The target is a T9SS type A sorting domain-containing protein from an Aerophobetes bacterium, possibly just one domain of it. The site is a face of beta strands and their neighboring loops, and the binder is a nanobody (VHH).

Target sequence: MRADLKVGLPAVAPALESLIVYPNPFKAAAGHSYITFEALTKEVTIRIFTLSGELVRKVELPFQYSWNWDLKNEQGEDVARGIYLYLVTNEAGEMRRGKIAVL

Starting nanobody: QVQLVESGGGVVQAGGSLRLSCAASGSIYRIIFAAWYRQAPGNVRRLVAAIFGSGEIINYEDSVRGRFTISRDNAENTVSLQMNSLKPEDTAIYYCNVDVLLRGTIDSYESWGQGTQVTVSS

Structure prediction before any mutation:
């Protein structure tokens, strides 16, 4: 076992008020590979939707400080350029939402 | 600018029902997201239910699950909350919150209603 194999798990945020979602806009041409949802609490659900309301991606994260969206839908396909809505909820009843531009 | 008209609030006996309505007006192409929040005296505003314009229901607060039903009518740009088996604990100001896509834009806009009082007496 390597001496540096295990680093202590990062603490989750105490509330969703500190949620940061970046980069926004996402620009593949600038070398961006992921959109990061950071400062998550425990027991989070993240949903990403088109402006028409169609579900693009849903993940449930029981204990994780951050999550990287690889710009793929539920079928593993790259999403089209456009504006997307995200909705982040947790079991404590908090909700944060916003918009992301994918260029 | 988007205008929201909330209606359907009032005073009702415990066990009764009310239907809240939130009608959006303006140059609206569609409602993309809608939610009802409530704020009881001395408490913060909390999410009650949310729905996407597609009809997918996102969440119900645990205490209202099975008693309240959120629905939408995209032709009338209206979101409703059917509240059955009402309890005194449901007493609050109820607020409609929407994201709408306006005609002639490629972006969405958030708007809040001014609130409607629901009072459930025992």
């Amino acid at each position: 076992m390597r001496a540096d194999l295990k680093v202590g798990l990062p603490a989750v945020a105490p509330a969703l008020e500190s949620l940061i979602v970046y980069p926004n806009p996402f620009k593949a041409a600038a070398g961006h590979s992921y959109i990061t949802f950071e400062a998550l609490t425990k027991e989070v659900t993240i949903r990403i939707f088109t402006l028409s309301g169609e579900l693009v991606r849903k993940v449930e994260l029981p204990f994780q400080y951050s999550w990287n969206w690889d710009l793929k839908n539920e079928q593993g396909e790259d999403v089209a350029r456009g504006i997307y809505l995200y909705l982040v909820t947790n079991e404590a009843g908090e909700m944060r939402r916003g918009k992301i531009a994918v260029l | 600018q988007v205008q929201l008209v909330e209606s359907g609030g009032g005073v009702v006996q415990a066990g009764g029902s009310l239907r809240l309505s939130c009608a959006a007006s303006g140059s609206i192409y569609r409602i993309i997201f809608a939610a009802w929040y409530r704020q009881a005296p001395g408490n913060v505003r909390r999410l009650v239910a949310a729905i996407f314009g597609s009809g997918e229901i996102i969440n119900y607060e645990d205490s209202v699950r099975g008693r309240f039903t959120i629905s939408r009518d995209n032709a009338e740009n209206t979101v409703s909350l059917q509240m059955n088996s009402l309890k005194p604990e449901d007493t609050a100001i109820y607020y409609c919150n929407v994201d709408v896509l306006l005609r002639g834009t490629i972006d969405s806009y958030e708007s809040w209603g001014q609130g409607t009082q629901v009072t459930v007496s025992s």

On the target, the strands present hydrophobic F49, L85, L87 and M95 among basic R47, K58, R97 and K99, with L51, G53, L55 and E91 in the loops. Numbering is sequential along each chain, not an antibody scheme.

All structures and binding effects here are computed, not measured. Each variant carries one or more swaps in the nanobody and is compared with the parent sequence, meaning the best design so far.

## Variant 1: D107→E

D107 in CDR3 lies against target K99 and forms a salt bridge with it. The swap is expected to reduce affinity. No reliable binding mode emerges, and since the charge is preserved, the extra length may be a poor fit here.

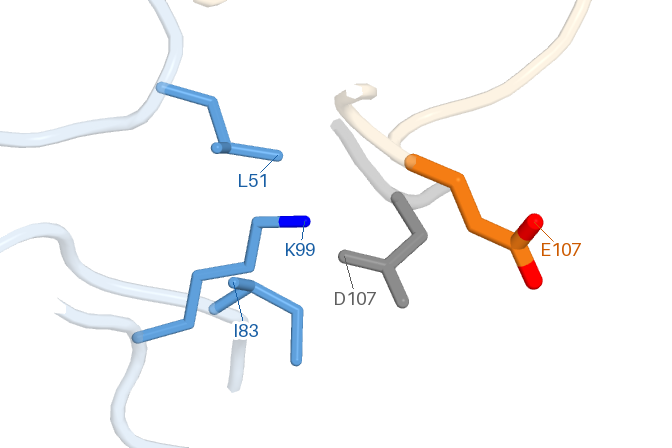
D107→E near target L51, I83 and K99, with the old side chain gray, the new one orange and target residues blue. The close-ups each come from a single predicted structure, whose polar contacts are dashed; the discussion ignores those that don't recur across predictions.

## Variant 2: N97→H, I106→V, D107→P

In CDR3, N97 hydrogen-bonds to target R97, I106 grazes target L51 and I83, and D107 pairs with target K99. Together the swaps are expected to reduce affinity. The complex cannot be modelled with confidence. Proline removes the charge and constrains the backbone, but no single swap can be blamed.

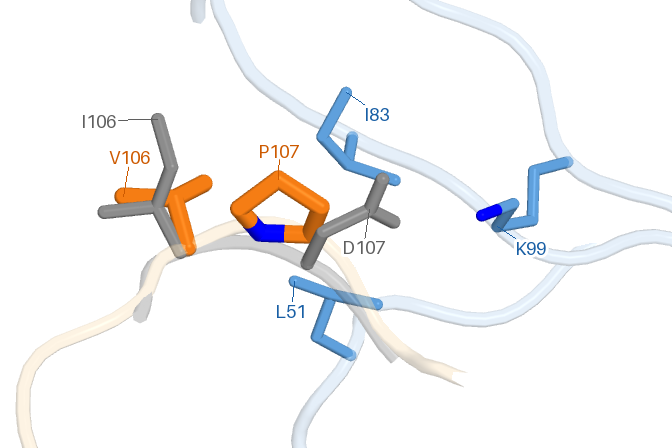
I106→V and D107→P near target L51, I83 and K99.

## Variant 3: E56→Y

E56 in CDR2 makes only glancing contact with target F49 and L55. Tyrosine is expected to reduce affinity in this parent sequence. The binder's placement becomes uncertain, leaving no contacts to explain why.

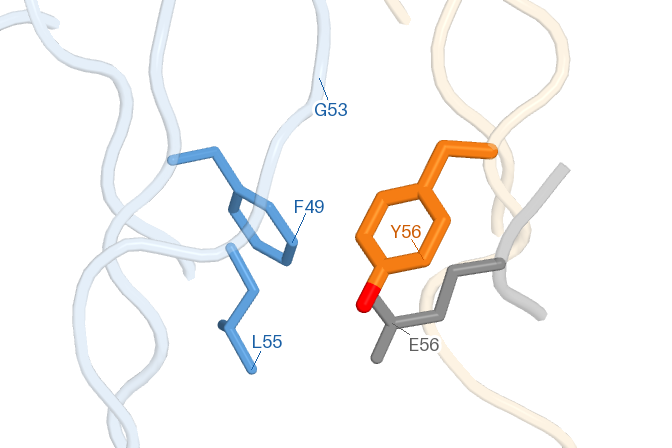
E56→Y near target F49, G53 and L55.

## Variant 4: N97→T

The binder's N97 hydrogen-bonds to target R97. With threonine, affinity is expected to stay about the same. T97 keeps that bond and rests against the arginine, suggesting that either small polar residue can serve. The parent sequence retains N97.

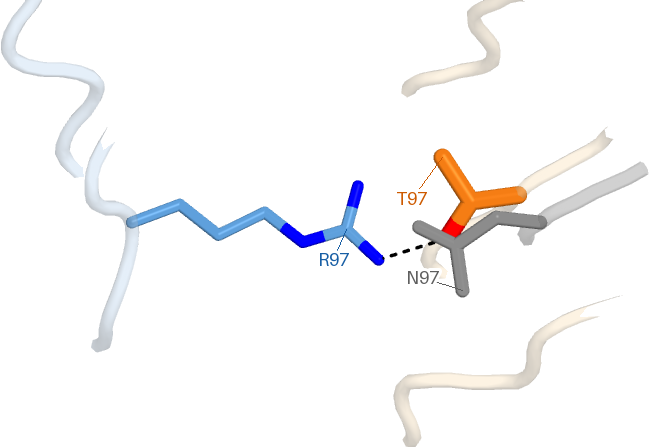
N97→T beside target R97.

## Variant 5: F52→Y, S54→H, D107→Y

In CDR2, F52 sits against target F49 and S54 hydrogen-bonds to the backbone of target G53, while CDR3's D107 pairs with target K99. This combination is expected to reduce affinity. It yields no dependable pose, perhaps because of added bulk or lost polar contacts.

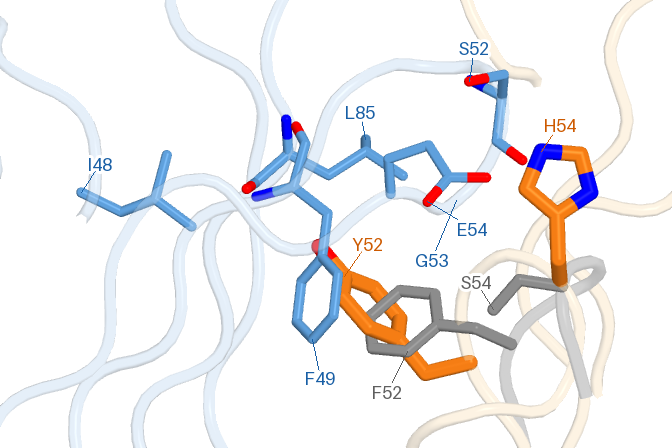
F52→Y and S54→H overlaid on the earlier design's pose, near target F49, S52, G53 and L85.

## Variant 6: F52→M, D99→W, D107→E

F52 contacts target F49, while D99 and D107 form salt bridges with target R97 and K99, respectively. The trio is expected to enhance affinity and becomes the parent sequence.

M52 keeps the contact with target F49, E107 keeps its bridge, and W99 lies against target L85 and R97. The binder loses contacts from I32 to target L51, Y37 to target M95, and S108 to target K99. Tryptophan can cover both a leucine and an arginine, which may explain the gain, though it is not tested alone. E107, unfavorable by itself, appears tolerable in this company.

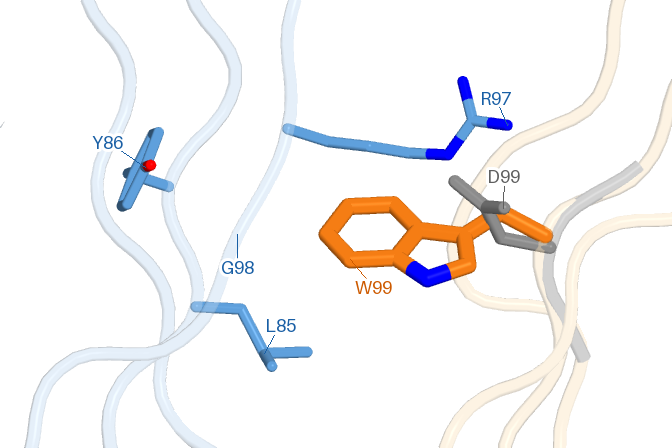
D99→W near target L85, Y86, R97 and G98, with the old binder overlaid on the new pose.

## Variant 7: I57→V

I57 in CDR2 has no consistent contact with the target. The swap is expected to leave affinity essentially unchanged. Valine makes no lasting contact either, and I57 stays.

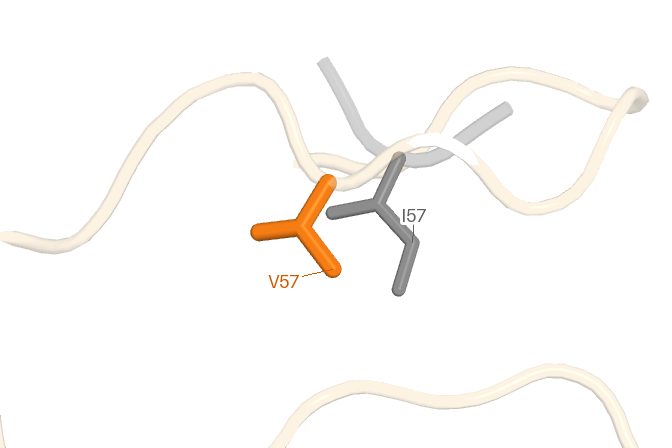
I57→V, with no target residue close enough to draw.

## Variant 8: F33→L, A50→S, L101→S

F33 in CDR1 rests on target L87 and M95, A50 in CDR2 brushes target M95, and L101 in CDR3 contacts target L51. These swaps are expected to reduce affinity sharply. No credible pose remains. Placing serines beside hydrophobic target residues is a plausible cause.

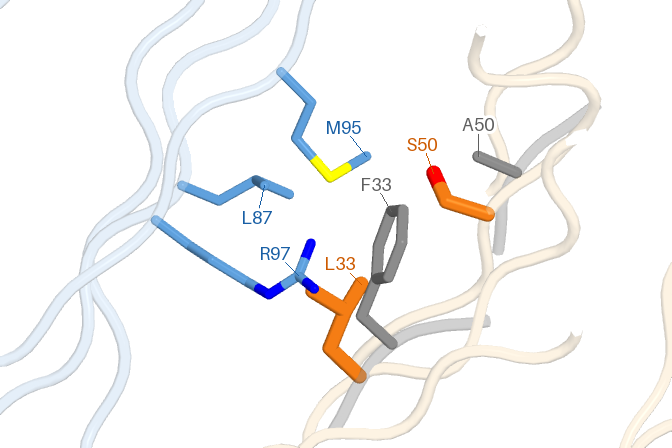
F33→L and A50→S near target L87, M95 and R97.

## Variant 9: F33→L

This time F33, over target L87 and M95, changes alone. Leucine is expected to enhance affinity and is carried forward.

L33 keeps both contacts. The binder's I32 now reaches target F49 and I106 reaches target I83, although E110 no longer lies against target R97. A smaller hydrophobe may let the surfaces settle together. The previous variant's drop therefore probably involves one or both serines.

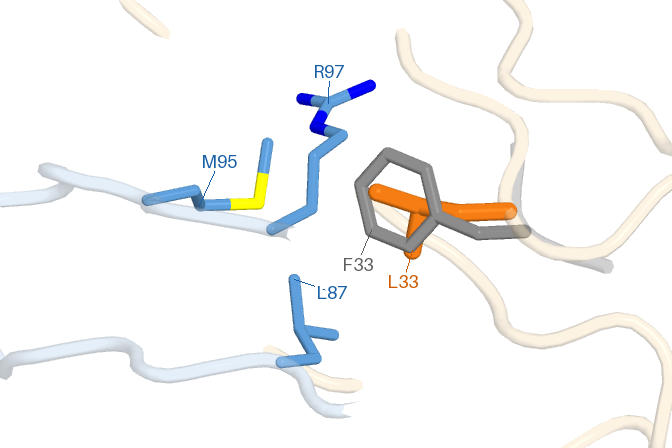
F33→L near target L87, M95 and R97.

## Variant 10: N59→I

N59 in CDR2 lightly contacts target N90, E91 and G93. Isoleucine is expected to reduce affinity, so N59 stays.

I59 leans on target R47 and the binder shifts. Framework Y37 gains contacts with target M95 and R97, and framework L47 with target G93. However, E56 loses a salt bridge to target R47, and R30 and I32 leave target S52 and F49. The new contacts apparently do not pay for the displacement.

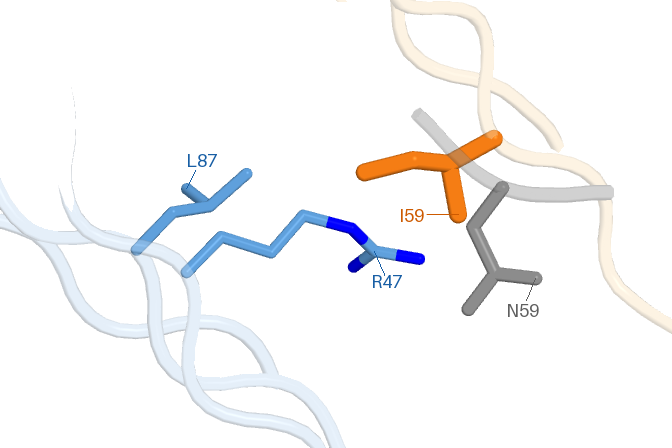
N59→I near target R47 and L87, with the old binder overlaid on the new pose.

## Variant 11: E56→Y

In the current parent sequence, E56 forms salt bridges with target R47 and K58. Here tyrosine is expected to enhance affinity greatly, and it is kept.

Y56 lies against target R47, F49 and L55. Hydrogen bonds appear from the binder's R46, L47 and S54 to the backbones of target E91, G93 and G53, respectively. Meanwhile R30 loses target S52, and I32 loses target F49 and L85. Burying a ring may be worth more than exposed salt bridges, but the same swap was unfavorable in variant 3, so the benefit seems to depend on the swaps adopted since.

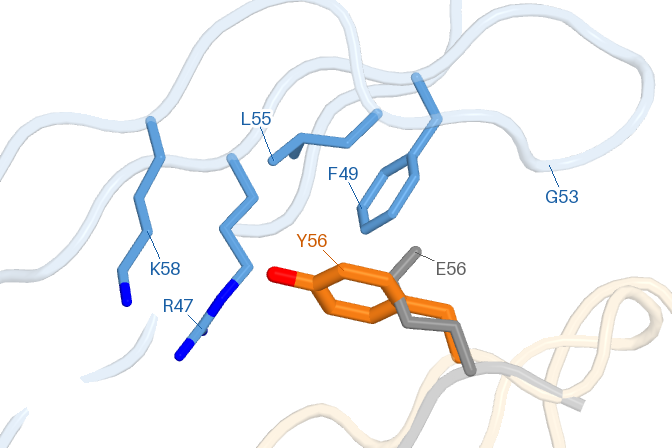
E56→Y near target R47, F49, L55 and K58, with the old binder overlaid on the new pose.

## Variant 12: R30→L, S54→D, I58→R

R30 and S54 hydrogen-bond to the backbones of target L51 and G53, respectively. I58 in CDR2 bonds to target R47 through its backbone and nestles against target R47, F49 and L87. The set is expected to reduce affinity severely. The pose is unresolved. An arginine in a largely hydrophobic spot beside target R47 is one suspect, though the other swaps also endanger hydrogen bonds.

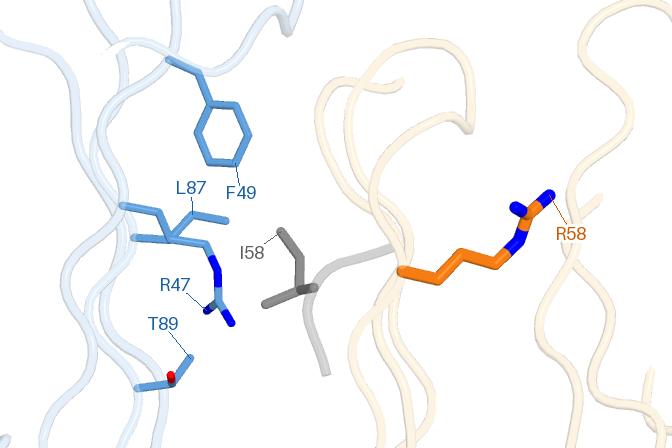
I58→R overlaid on the earlier design's pose, near target R47, F49, L87 and T89.

## Variant 13: R30→K

R30 in CDR1 hydrogen-bonds to the backbone of target L51. Little change in affinity is expected with lysine. K30 only skims target L51 and S52, so that bond seems dispensable. The parent sequence keeps R30.

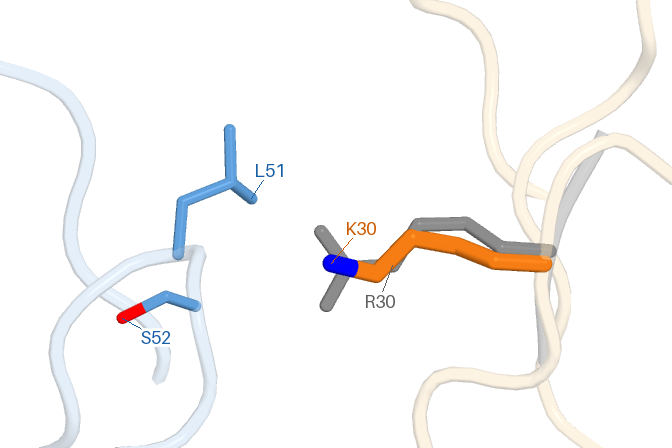
R30→K near target L51 and S52.

## Variant 14: I32→K, W99→D, E107→D

I32 grazes target L85, W99 spans target L85, R97, G98 and K99, and E107 now has no persistent partner. The changes are expected to reduce affinity substantially.

D99 and D107 restore their salt bridges to target R97 and K99, but K32 puts a positive charge near target K99. A50 gains contact with target M95 while L33 loses it, and R30 loses its hydrogen bond. Repulsion and the missing tryptophan probably outweigh the bridges, though their shares cannot be separated.

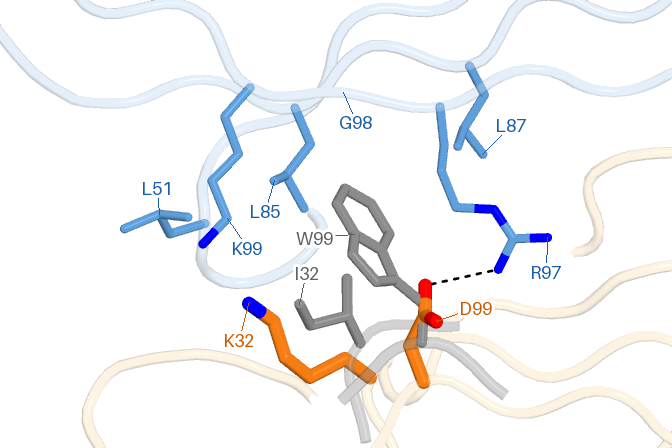
W99→D and I32→K near target L85, R97, G98 and K99.

## Variant 15: I57→V

I57 still has no stable target contact in the updated parent sequence. Again, affinity is expected to hold steady. Valine also stays clear of the target and is not adopted.

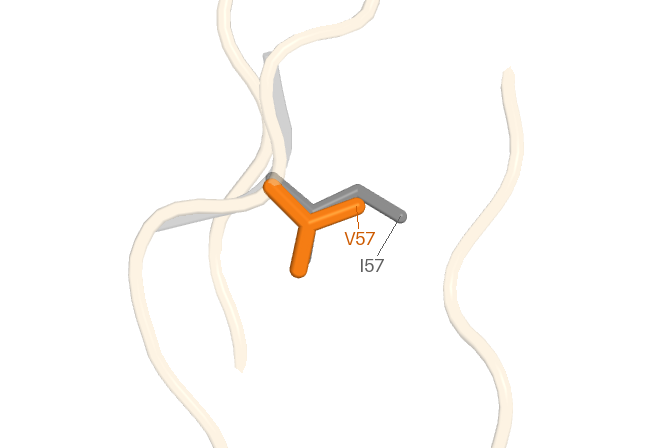
I57→V, with no target residue near enough to show.

## Variant 16: I58→Y

I58 fits against target R47, F49 and L87, with a backbone hydrogen bond to that arginine. Tyrosine is expected to reduce affinity by a wide margin. No trustworthy complex is predicted, likely because the ring is too large for the space.

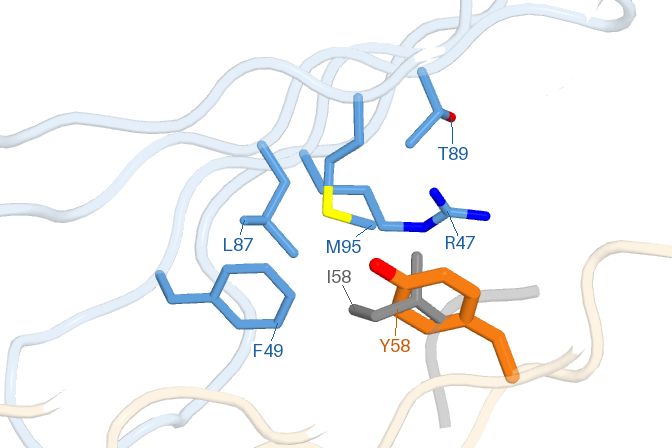
I58→Y near target R47, F49, L87, T89 and M95.

## Variant 17: Y29→S, I58→V, R103→A

Neither Y29 in CDR1 nor R103 in CDR3 contacts the target consistently, while I58 sits against target R47, F49 and L87. Together these swaps are expected to enhance affinity, and all are kept.

V58 retains the backbone bond and its contacts with target R47 and L87 but lets go of target F49. A50 now meets target M95, and S29 and A103 remain off the interface. Valine may allow a closer fit, and removing R103 may ease repulsion from this basic face, but neither effect is isolated.

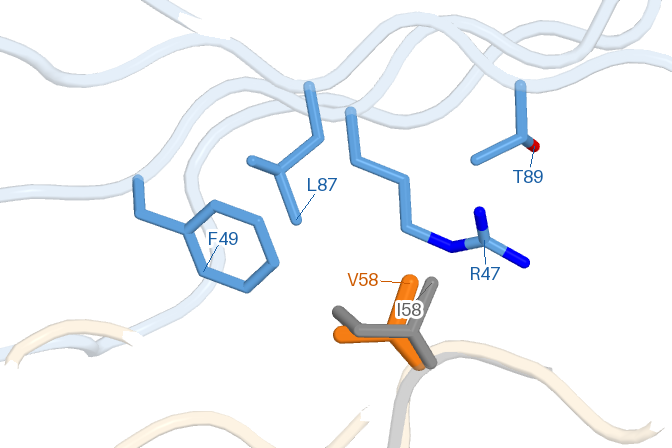
I58→V near target R47, F49, L87 and T89.

## What the predictions favor

Variant 17 is the best design overall, with a confidently modelled interface and much higher predicted affinity than the start. It carries Y29→S, F33→L, F52→M, E56→Y, I58→V, D99→W, R103→A and D107→E.

Final nanobody: QVQLVESGGGVVQAGGSLRLSCAASGSISRIILAAWYRQAPGNVRRLVAAIMGSGYIVNYEDSVRGRFTISRDNAENTVSLQMNSLKPEDTAIYYCNVWVLLAGTIESYESWGQGTQVTVSS

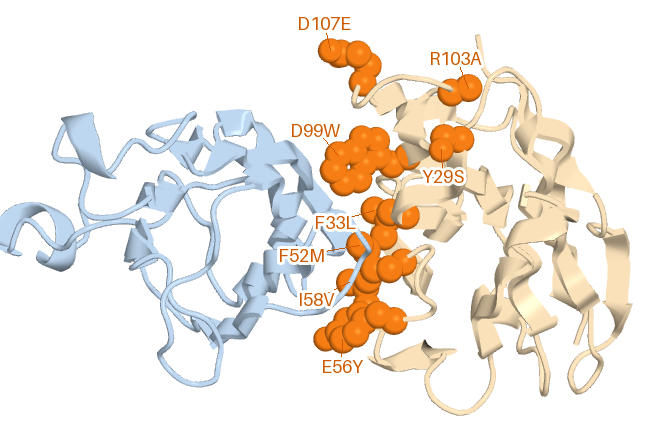
The final complex, with the target pale blue, the binder pale orange and side chains that differ from the start as orange spheres.

The predictions favor hydrophobic coverage of the target's strands, with size matched to each spot. Moderate side chains suit binder position 33 over target L87 and M95, 52 against target F49, and 58 between target R47 and L87. Aromatics fit at 99, across target L85 and R97, and at 56, against target R47, F49 and L55, although Y56 helps only in the later background.

Polar contacts complete the modelled interface: serine at binder position 54 for target G53, asparagine or threonine at 97 and glutamate at 110 for target R97, and backbone bonds from binder L47, V58 and I106 to target G93, R47 and K99.

The predictions argue against a bulky residue at binder position 58 and isoleucine at 59. Less certainly, since these come from combined swaps, they disfavor new positive charges near the target's basic residues, serines at 50 and 101, and trading W99 back for a salt bridge.